# Shaping a minibinder against a phosphopantetheine binding protein

A serine at the start of a helix marks this binding site, with a histidine beside it and hydrophobic side chains and arginines nearby. The target is a phosphopantetheine binding protein from Myceligenerans, and the binder is a helical miniprotein of 94 residues.

Target sequence: MTTHDVSKMDSTVTDDLAAAVGESWAEVLGVAPGTPGTFLSLGGHSIAANRLRSRLARLGVTVTLTDLFDDPSLEDLLHTLRGRADTATDDQDEVSR

Starting binder: SLEEEEELSPEKVVNLFFSFVLFVRKGDDEGLEEVIRYVAKYPRILPLFERLGEERNGDLFPYFLKYIKDDPELQKLFYEFYNNHKEEFEEEIQ

Modelled complex:
Amino acid sequence: MTTHDVSKMDSTVTDDLAAAVGESWAEVLGVAPGTPGTFLSLGGHSIAANRLRSRLARLGVTVTLTDLFDDPSLEDLLHTLRGRADTATDDQDEVSR
Amino acid sequence: SLEEEEELSPEKVVNLFFSFVLFVRKGDDEGLEEVIRYVAKYPRILPLFERLGEERNGDLFPYFLKYIKDDPELQKLFYEFYNNHKEEFEEEIQ
């Protein structure tokens, strides 16, 4: 490699996912982006949970009612989702038929 | 083994009911499965949600109202949810 531009090759995959989840979180809860708090403390309820679940499913991210009603912060949720993606990708033993 | 019986908070009971109704109205079978799996850990409320599943083609509110008729805390939380979120709930169903 020649000498230029080894400046910043940050892995942005998790940052891009975090931004998209954060936008969906803020939108369904009706709060400004970056507002601190937990799902229920920010006014989360069954409707918001369903909206968030649906939005994240369209991003390819699975979230359950348990995940949300356990009252995570956004940071807690992201940590859970990142860990789930790393370990739950080995579900190929499941057969639909 | 018997597992320890846990109580759901009244707020979660109300929220699970509205999630169930929402999933019925949207035809979201996976969501309904999630609610049943969640409440299966709570034997006191599981029969209610099994009954709601049997009656899902009808009006579900009468069954829940009967369940909470002697529980002022659940009644308060139910009506607070309905009054505060009924417009959002109706929008989400469509």
């Amino acid at each position: 490699m020649t000498t230029h531009d080894v400046s910043k090759m940050d892995s942005t995959v998790t940052d891009d996912l975090a931004a998209a989840v954060g936008e969906s979180w803020a939108e369904v809860l009706g709060v400004a982006p970056g507002t601190p708090g937990t799902f229920l403390s920010l006014g989360g309820h069954s409707i918001a949970a369903n909206r968030l679940r649906s939005r994240l499913a369209r991003l390819g991210v699975t979230v359950t009612l348990t995940d949300l009603f356990d009252d995570p912060s956004l940071e807690d949720l992201l940590h859970t989702l990142r860990g789930r993606a790393d370990t739950a990708t080995d579900d190929q033993d499941e057969v639909s038929r | 083994s018997l597992e320890e019986e846990e109580e759901l908070s009244p707020e979660k009971v109300v929220n699970l009911f509205f999630s169930f109704v929402l999933f019925v109205r949207k035809g979201d079978d996976e969501g309904l499965e999630e609610v049943i799996r969640y409440v299966a850990k709570y034997p006191r409320i599981l029969p209610l949600f099994e009954r709601l599943g049997e009656e899902r083609n009808g009006d579900l509110f009468p069954y829940f109202l009967k369940y909470i008729k002697d529980d002022p805390e659940l009644q308060k939380l139910f009506y607070e949810f309905y009054n505060n979120h009924k417009e959002e709930f109706e929008e989400e169903i469509q």

All structures and binding effects described here are computed predictions rather than measurements. Each mutant is built on the best design so far, the incumbent, and compared with it. Mutations always refer to the binder.

## The surface around target Leu65

The first mutant combines p.Glu30Asp and p.Val35Arg in helix 2. Glu30 has no steady target contact, and Val35 only grazes target Leu65. Predicted binding seems far weaker than for the starting design, which stays. The mutant cannot be placed reliably on the target. A long, charged arginine may fit poorly beside a leucine, though the two mutations are not separated.

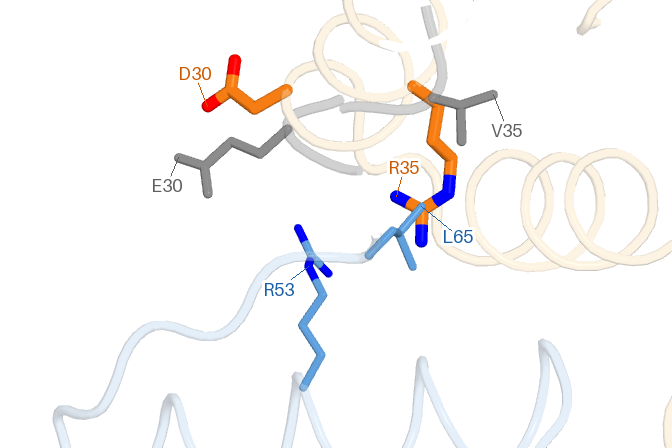
Mutations p.Val35Arg and p.Glu30Asp are laid onto the earlier pose, with old side chains in gray, new ones in orange, and target Arg53 and Leu65 in blue. Each close-up shows one of several predicted models, with close polar atoms joined by dashes; the text counts only contacts that most of the models share.

Next, p.Phe23Leu and p.Phe89Tyr alter rings in helices 1 and 5 that rest on target Leu65 and Ile47, respectively. The pair seems to diminish predicted affinity and is dropped. No dependable bound arrangement emerges. Either shrinking one side chain or adding a hydroxyl to the other could disturb hydrophobic packing.

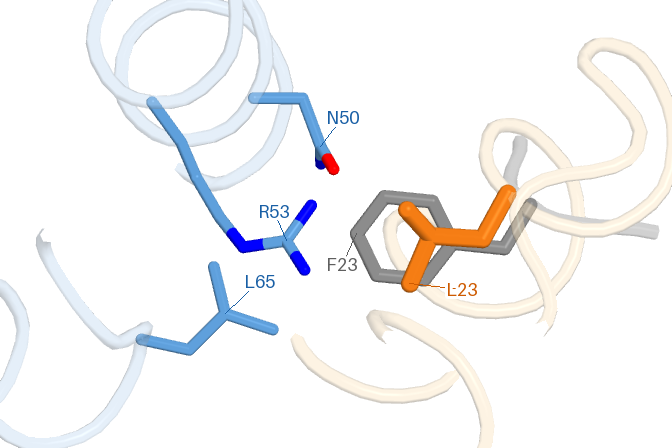
Mutation p.Phe23Leu is shown with target Asn50, Arg53 and Leu65.

In helix 1, p.Ser19Leu replaces a serine that only brushes target Ser46, Leu65 and Phe69. Against the incumbent, computed affinity is higher, and the mutation is kept. Leu19 packs against all three residues, probably filling a largely hydrophobic space that serine leaves open.

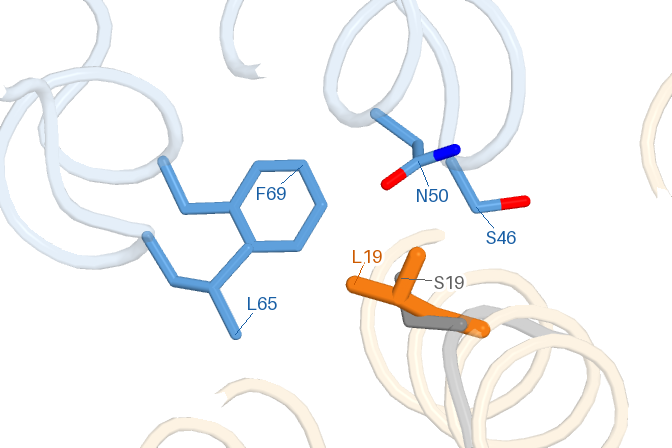
Mutation p.Ser19Leu is shown with target Ser46, Asn50, Leu65 and Phe69.

## From binder helix 3 to target Phe69 and Ser46

The mutation p.Gly53Gln adds a side chain in helix 3, where the glycine has no lasting contact with the target. Modelled binding is on par with that of the incumbent, which stays. Gln53 finds no partner on the target either, which likely explains the result.

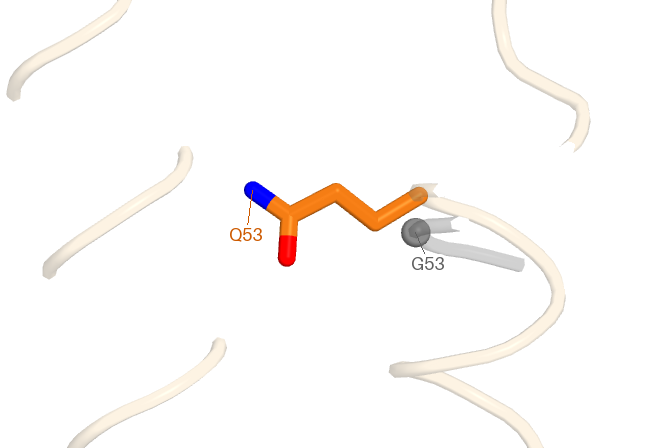
Mutation p.Gly53Gln is shown, with no target residue near enough to draw.

Another mutant pairs p.Lys12Ala with p.Glu30Asp. Lys12, in helix 1, lies against target Leu40 and Phe69 and hydrogen-bonds to the Phe69 backbone, while Glu30 now skims target Arg53. Predicted binding strength seems lower than the incumbent's, so neither is kept. Ala12 loses steady contact, whereas Asp30 still skims Arg53. This suggests, without proving, that the cost lies at position 12.

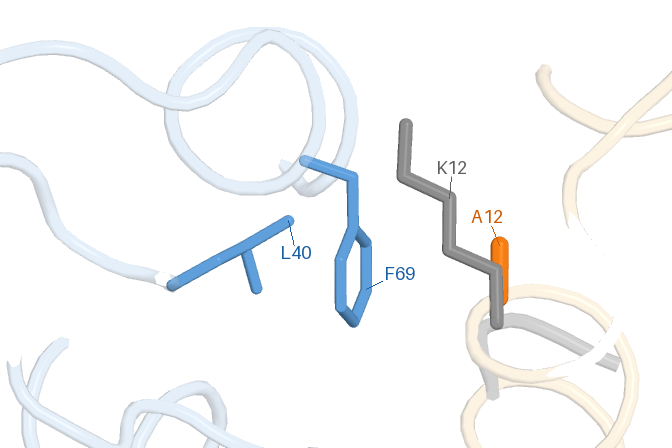
Mutation p.Lys12Ala is shown with target Leu40 and Phe69.

One turn along, p.Asn15Gln lengthens a residue that packs against target His45 and Phe69 and hydrogen-bonds to the Ser46 backbone. It seems to enhance predicted affinity and joins the incumbent. Gln15 gives up Phe69 but keeps the other contacts, and its own backbone now hydrogen-bonds to Ser46. Binder Leu19 also reaches target Asn50. The longer amide may let helix 1 settle more snugly.

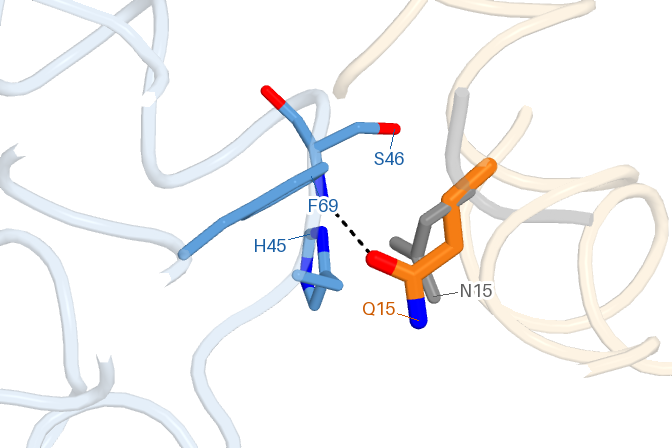
Mutation p.Asn15Gln is shown with target His45, Ser46 and Phe69.

## The flanks at target Thr64 and His45

In helix 2, p.Glu34Gln neutralizes a glutamate that rests on target Thr64 and Leu65 and hydrogen-bonds to the Leu65 backbone. Computed affinity comes out lower, and the incumbent stands. Gln34 keeps both Leu65 interactions but loses Thr64. Elsewhere, binder His85 gains packing with target Ile47, while target Arg51 loses its packing with binder Glu88 and its salt bridge to binder Glu92. Negative charge may help near the target's arginines, since Glu34 pairs with target Arg53 in the starting design.

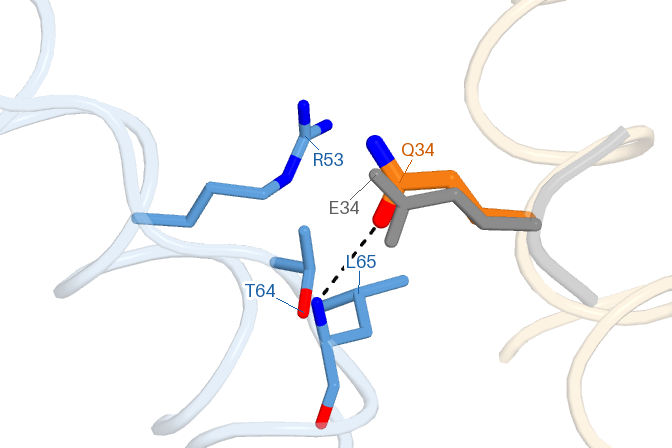
Mutation p.Glu34Gln is shown with target Arg53, Thr64 and Leu65.

In helix 5, p.His85Gln replaces a ring that both packs against and hydrogen-bonds to target His45. This mutant's predicted binding is much weaker than the incumbent's, and it is discarded. Gln85 retains the packing without the hydrogen bond. Binder Leu19 and Phe81 lose their packing with target Asn50 and Ile47, respectively, although binder Phe23 gains target Leu65 and binder Glu92 bonds to Asn50. The rigid ring probably supplies a geometry that flexible glutamine cannot.

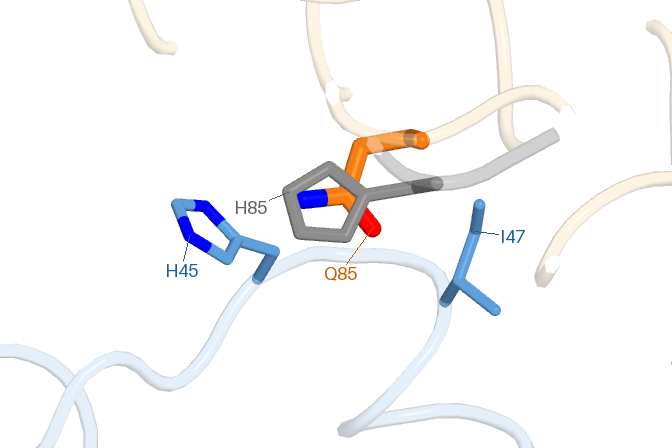
Mutation p.His85Gln is shown with target His45 and Ile47.

The mutations p.Leu16Glu and p.Phe81Leu come together. Leu16 in helix 1 contacts target Phe69, and Phe81 in helix 5 covers target His45 and Ile47. Predicted binding seems far weaker than for the incumbent, which remains. The model yields no trustworthy complex. A charge beside Phe69, reduced cover for Ile47, or both could be responsible.

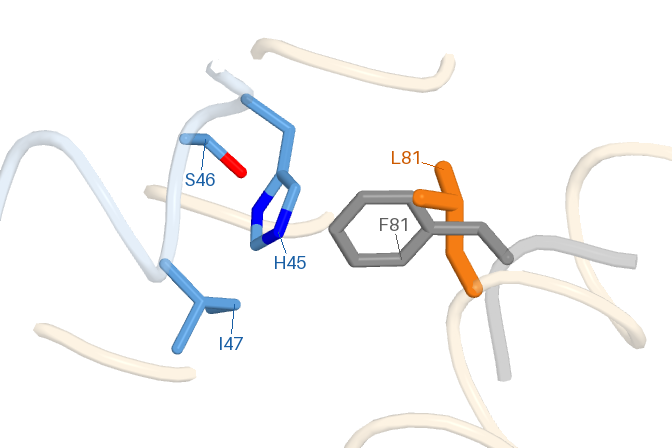
Mutation p.Phe81Leu is laid onto the earlier pose beside target His45, Ser46 and Ile47.

With p.Glu34Lys and p.Phe81Gln, the glutamate on target Thr64 and Leu65 reverses charge, and the ring on target His45 and Ile47 becomes an amide. The pair seems to diminish computed affinity sharply and is dropped. The bound position is uncertain. Repulsion from target Arg53 and lost hydrophobic packing are both plausible causes.

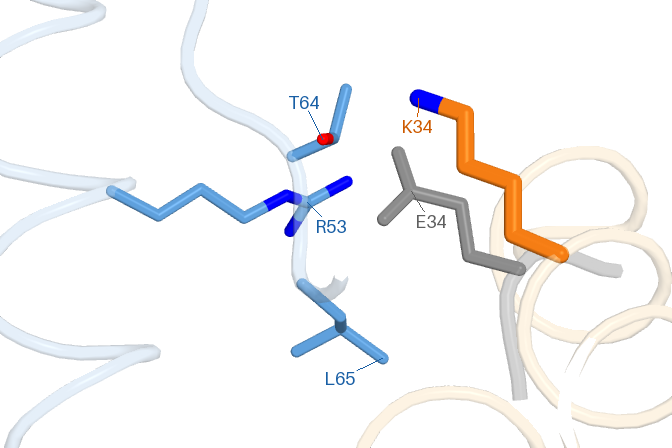
Mutation p.Glu34Lys is laid onto the earlier pose beside target Arg53, Thr64 and Leu65.

## The stretch from target Thr64 to Phe69

The pair p.Val21Ile and p.Val35Ile enlarges two valines. Val21 in helix 1 has no steady target partner, and Val35 lightly touches target Leu65. Expected affinity is similar to that of the incumbent, which stays. Both isoleucines behave like the valines, although binder Phe23 gains packing with Leu65. These positions appear to tolerate a little more hydrophobic bulk.

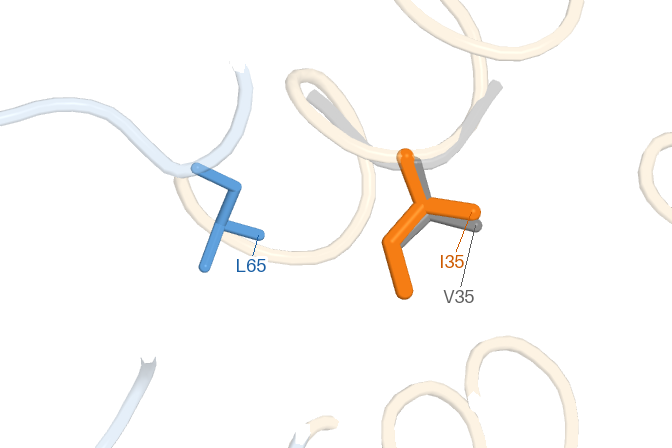
Mutation p.Val35Ile is shown with target Leu65.

The mutation p.Glu34Ser shortens the residue that lies on target Thr64 and Leu65 and bonds to the latter's backbone. Modelled binding is weaker than the incumbent's, so glutamate stays. Ser34 hardly reaches Leu65, and binder Glu92 loses its salt bridge to target Arg51. Binder Lys12 and Leu22 gain packing with target Phe69 and Ile47, respectively, but serine seems too short to hold this flank.

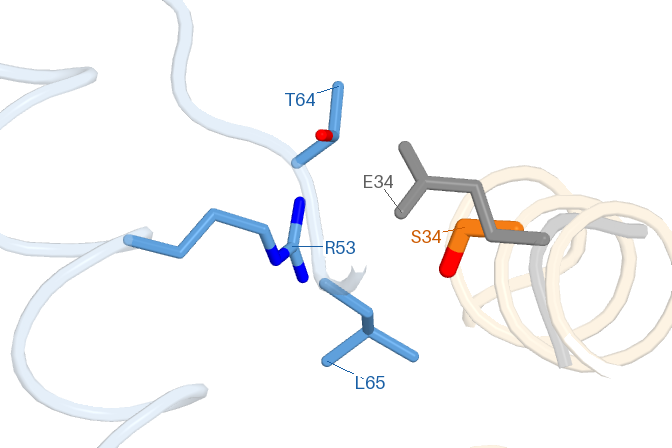
Mutation p.Glu34Ser is shown with target Arg53, Thr64 and Leu65.

Next, p.Lys12Phe accompanies p.Glu34Gln. In the incumbent, Lys12 only grazes target Leu40 and Phe69, while Glu34 holds target Thr64 and Leu65. Predicted binding strength seems higher, and both mutations are carried forward. Phe12 packs against Phe69, Gln34 preserves the glutamate's packing and hydrogen bond, and binder Phe23 gains Leu65. Because p.Glu34Gln alone fares worse on the same background, the gain likely comes from the new aromatic contact, or from how the two mutations work together.

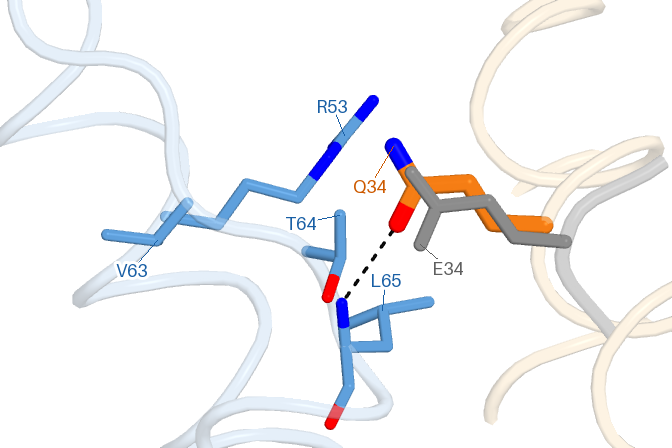
Mutation p.Glu34Gln is shown with target Arg53, Val63, Thr64 and Leu65.

## The helix bearing target Asn50 and Arg53

In a binder loop, p.Asp28Asn changes an aspartate that forms a salt bridge with target Arg53. Relative to the incumbent, computed affinity is far lower, and aspartate stays. Asn28 makes only glancing contact with Arg53. Since the two side chains are similar in size, the missing charge is the likely cause.

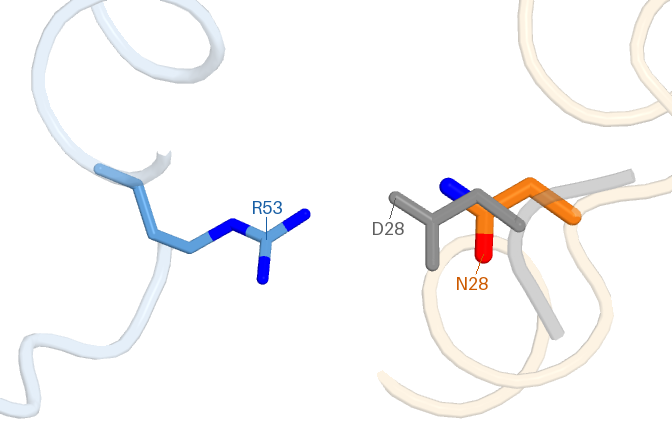
Mutation p.Asp28Asn is shown with target Arg53.

In helix 1, p.Leu22Phe enlarges a residue that just brushes target Ile47 and Asn50. This mutant's predicted binding is much weaker than the incumbent's, and it is set aside. Phe22 merely grazes Asn50. The contacts do not explain so large a loss.

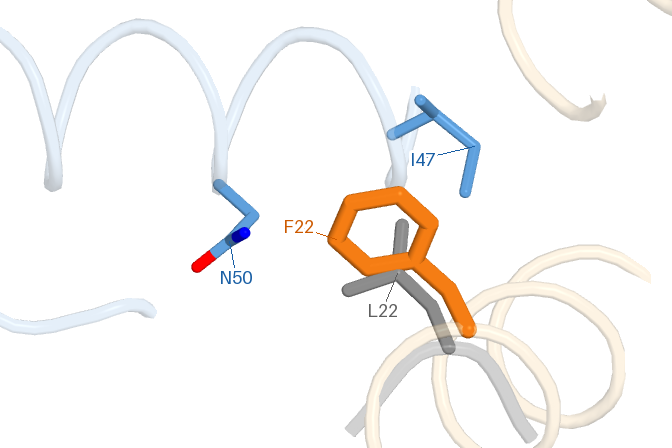
Mutation p.Leu22Phe is shown with target Ile47 and Asn50.

Another mutant combines p.Phe23Val and p.Glu54Arg. Phe23 rests on target Asn50 and Leu65, while Glu54 in helix 3 has no steady target contact. The pair seems to diminish predicted affinity greatly, so the incumbent holds. Neither new residue engages the target steadily. Losing the ring is the simplest explanation, though the charge reversal may contribute.

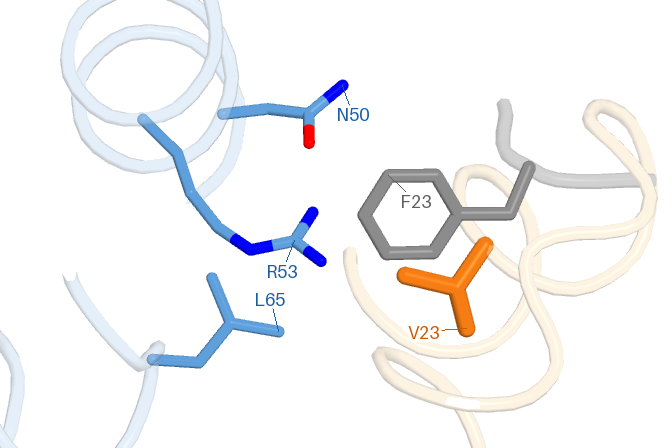
Mutation p.Phe23Val is shown with target Asn50, Arg53 and Leu65.

## The whole interface

The best design carries p.Lys12Phe, p.Asn15Gln, p.Ser19Leu and p.Glu34Gln. Its interface is modelled with confidence, and its predicted binding is far better than the starting design's.

Final binder: SLEEEEELSPEFVVQLFFLFVLFVRKGDDEGLEQVIRYVAKYPRILPLFERLGEERNGDLFPYFLKYIKDDPELQKLFYEFYNNHKEEFEEEIQ

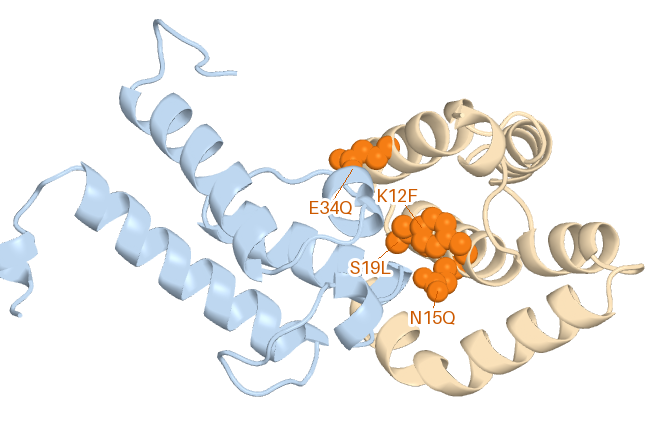
The final complex shows the target in pale blue and the binder in pale orange, with side chains that differ from the start as orange spheres.

The predictions favor a hydrophobic face on binder helix 1, with Phe12 and Leu16 against target Phe69, and Leu19 and Phe23 against target Leu65 and Asn50. Binder Tyr38 adds a ring on target Thr66 and Phe69, as binder Phe81 does on target His45 and Ile47.

Around this face, they favor matched polar groups. Binder Gln15 hydrogen-bonds to target Ser46, and binder His85 to target His45. Binder position 34 suits a side chain long enough to bond to the target's Leu65 backbone: glutamate, or glutamine when accompanied by Phe12. Acidic binder residues meet the target's arginines, with Asp28 at Arg53, and Glu88 and Glu92 at Arg51.

In the binder, the predictions argue against neutralizing Asp28, swapping His85 for glutamine, shortening position 34 to serine or placing phenylalanine at 22. Less certainly, because the evidence comes from paired mutations, they also discourage removing the rings at 23 and 81, or introducing alanine at 12, negative charge at 16 or positive charge at 34 or 35.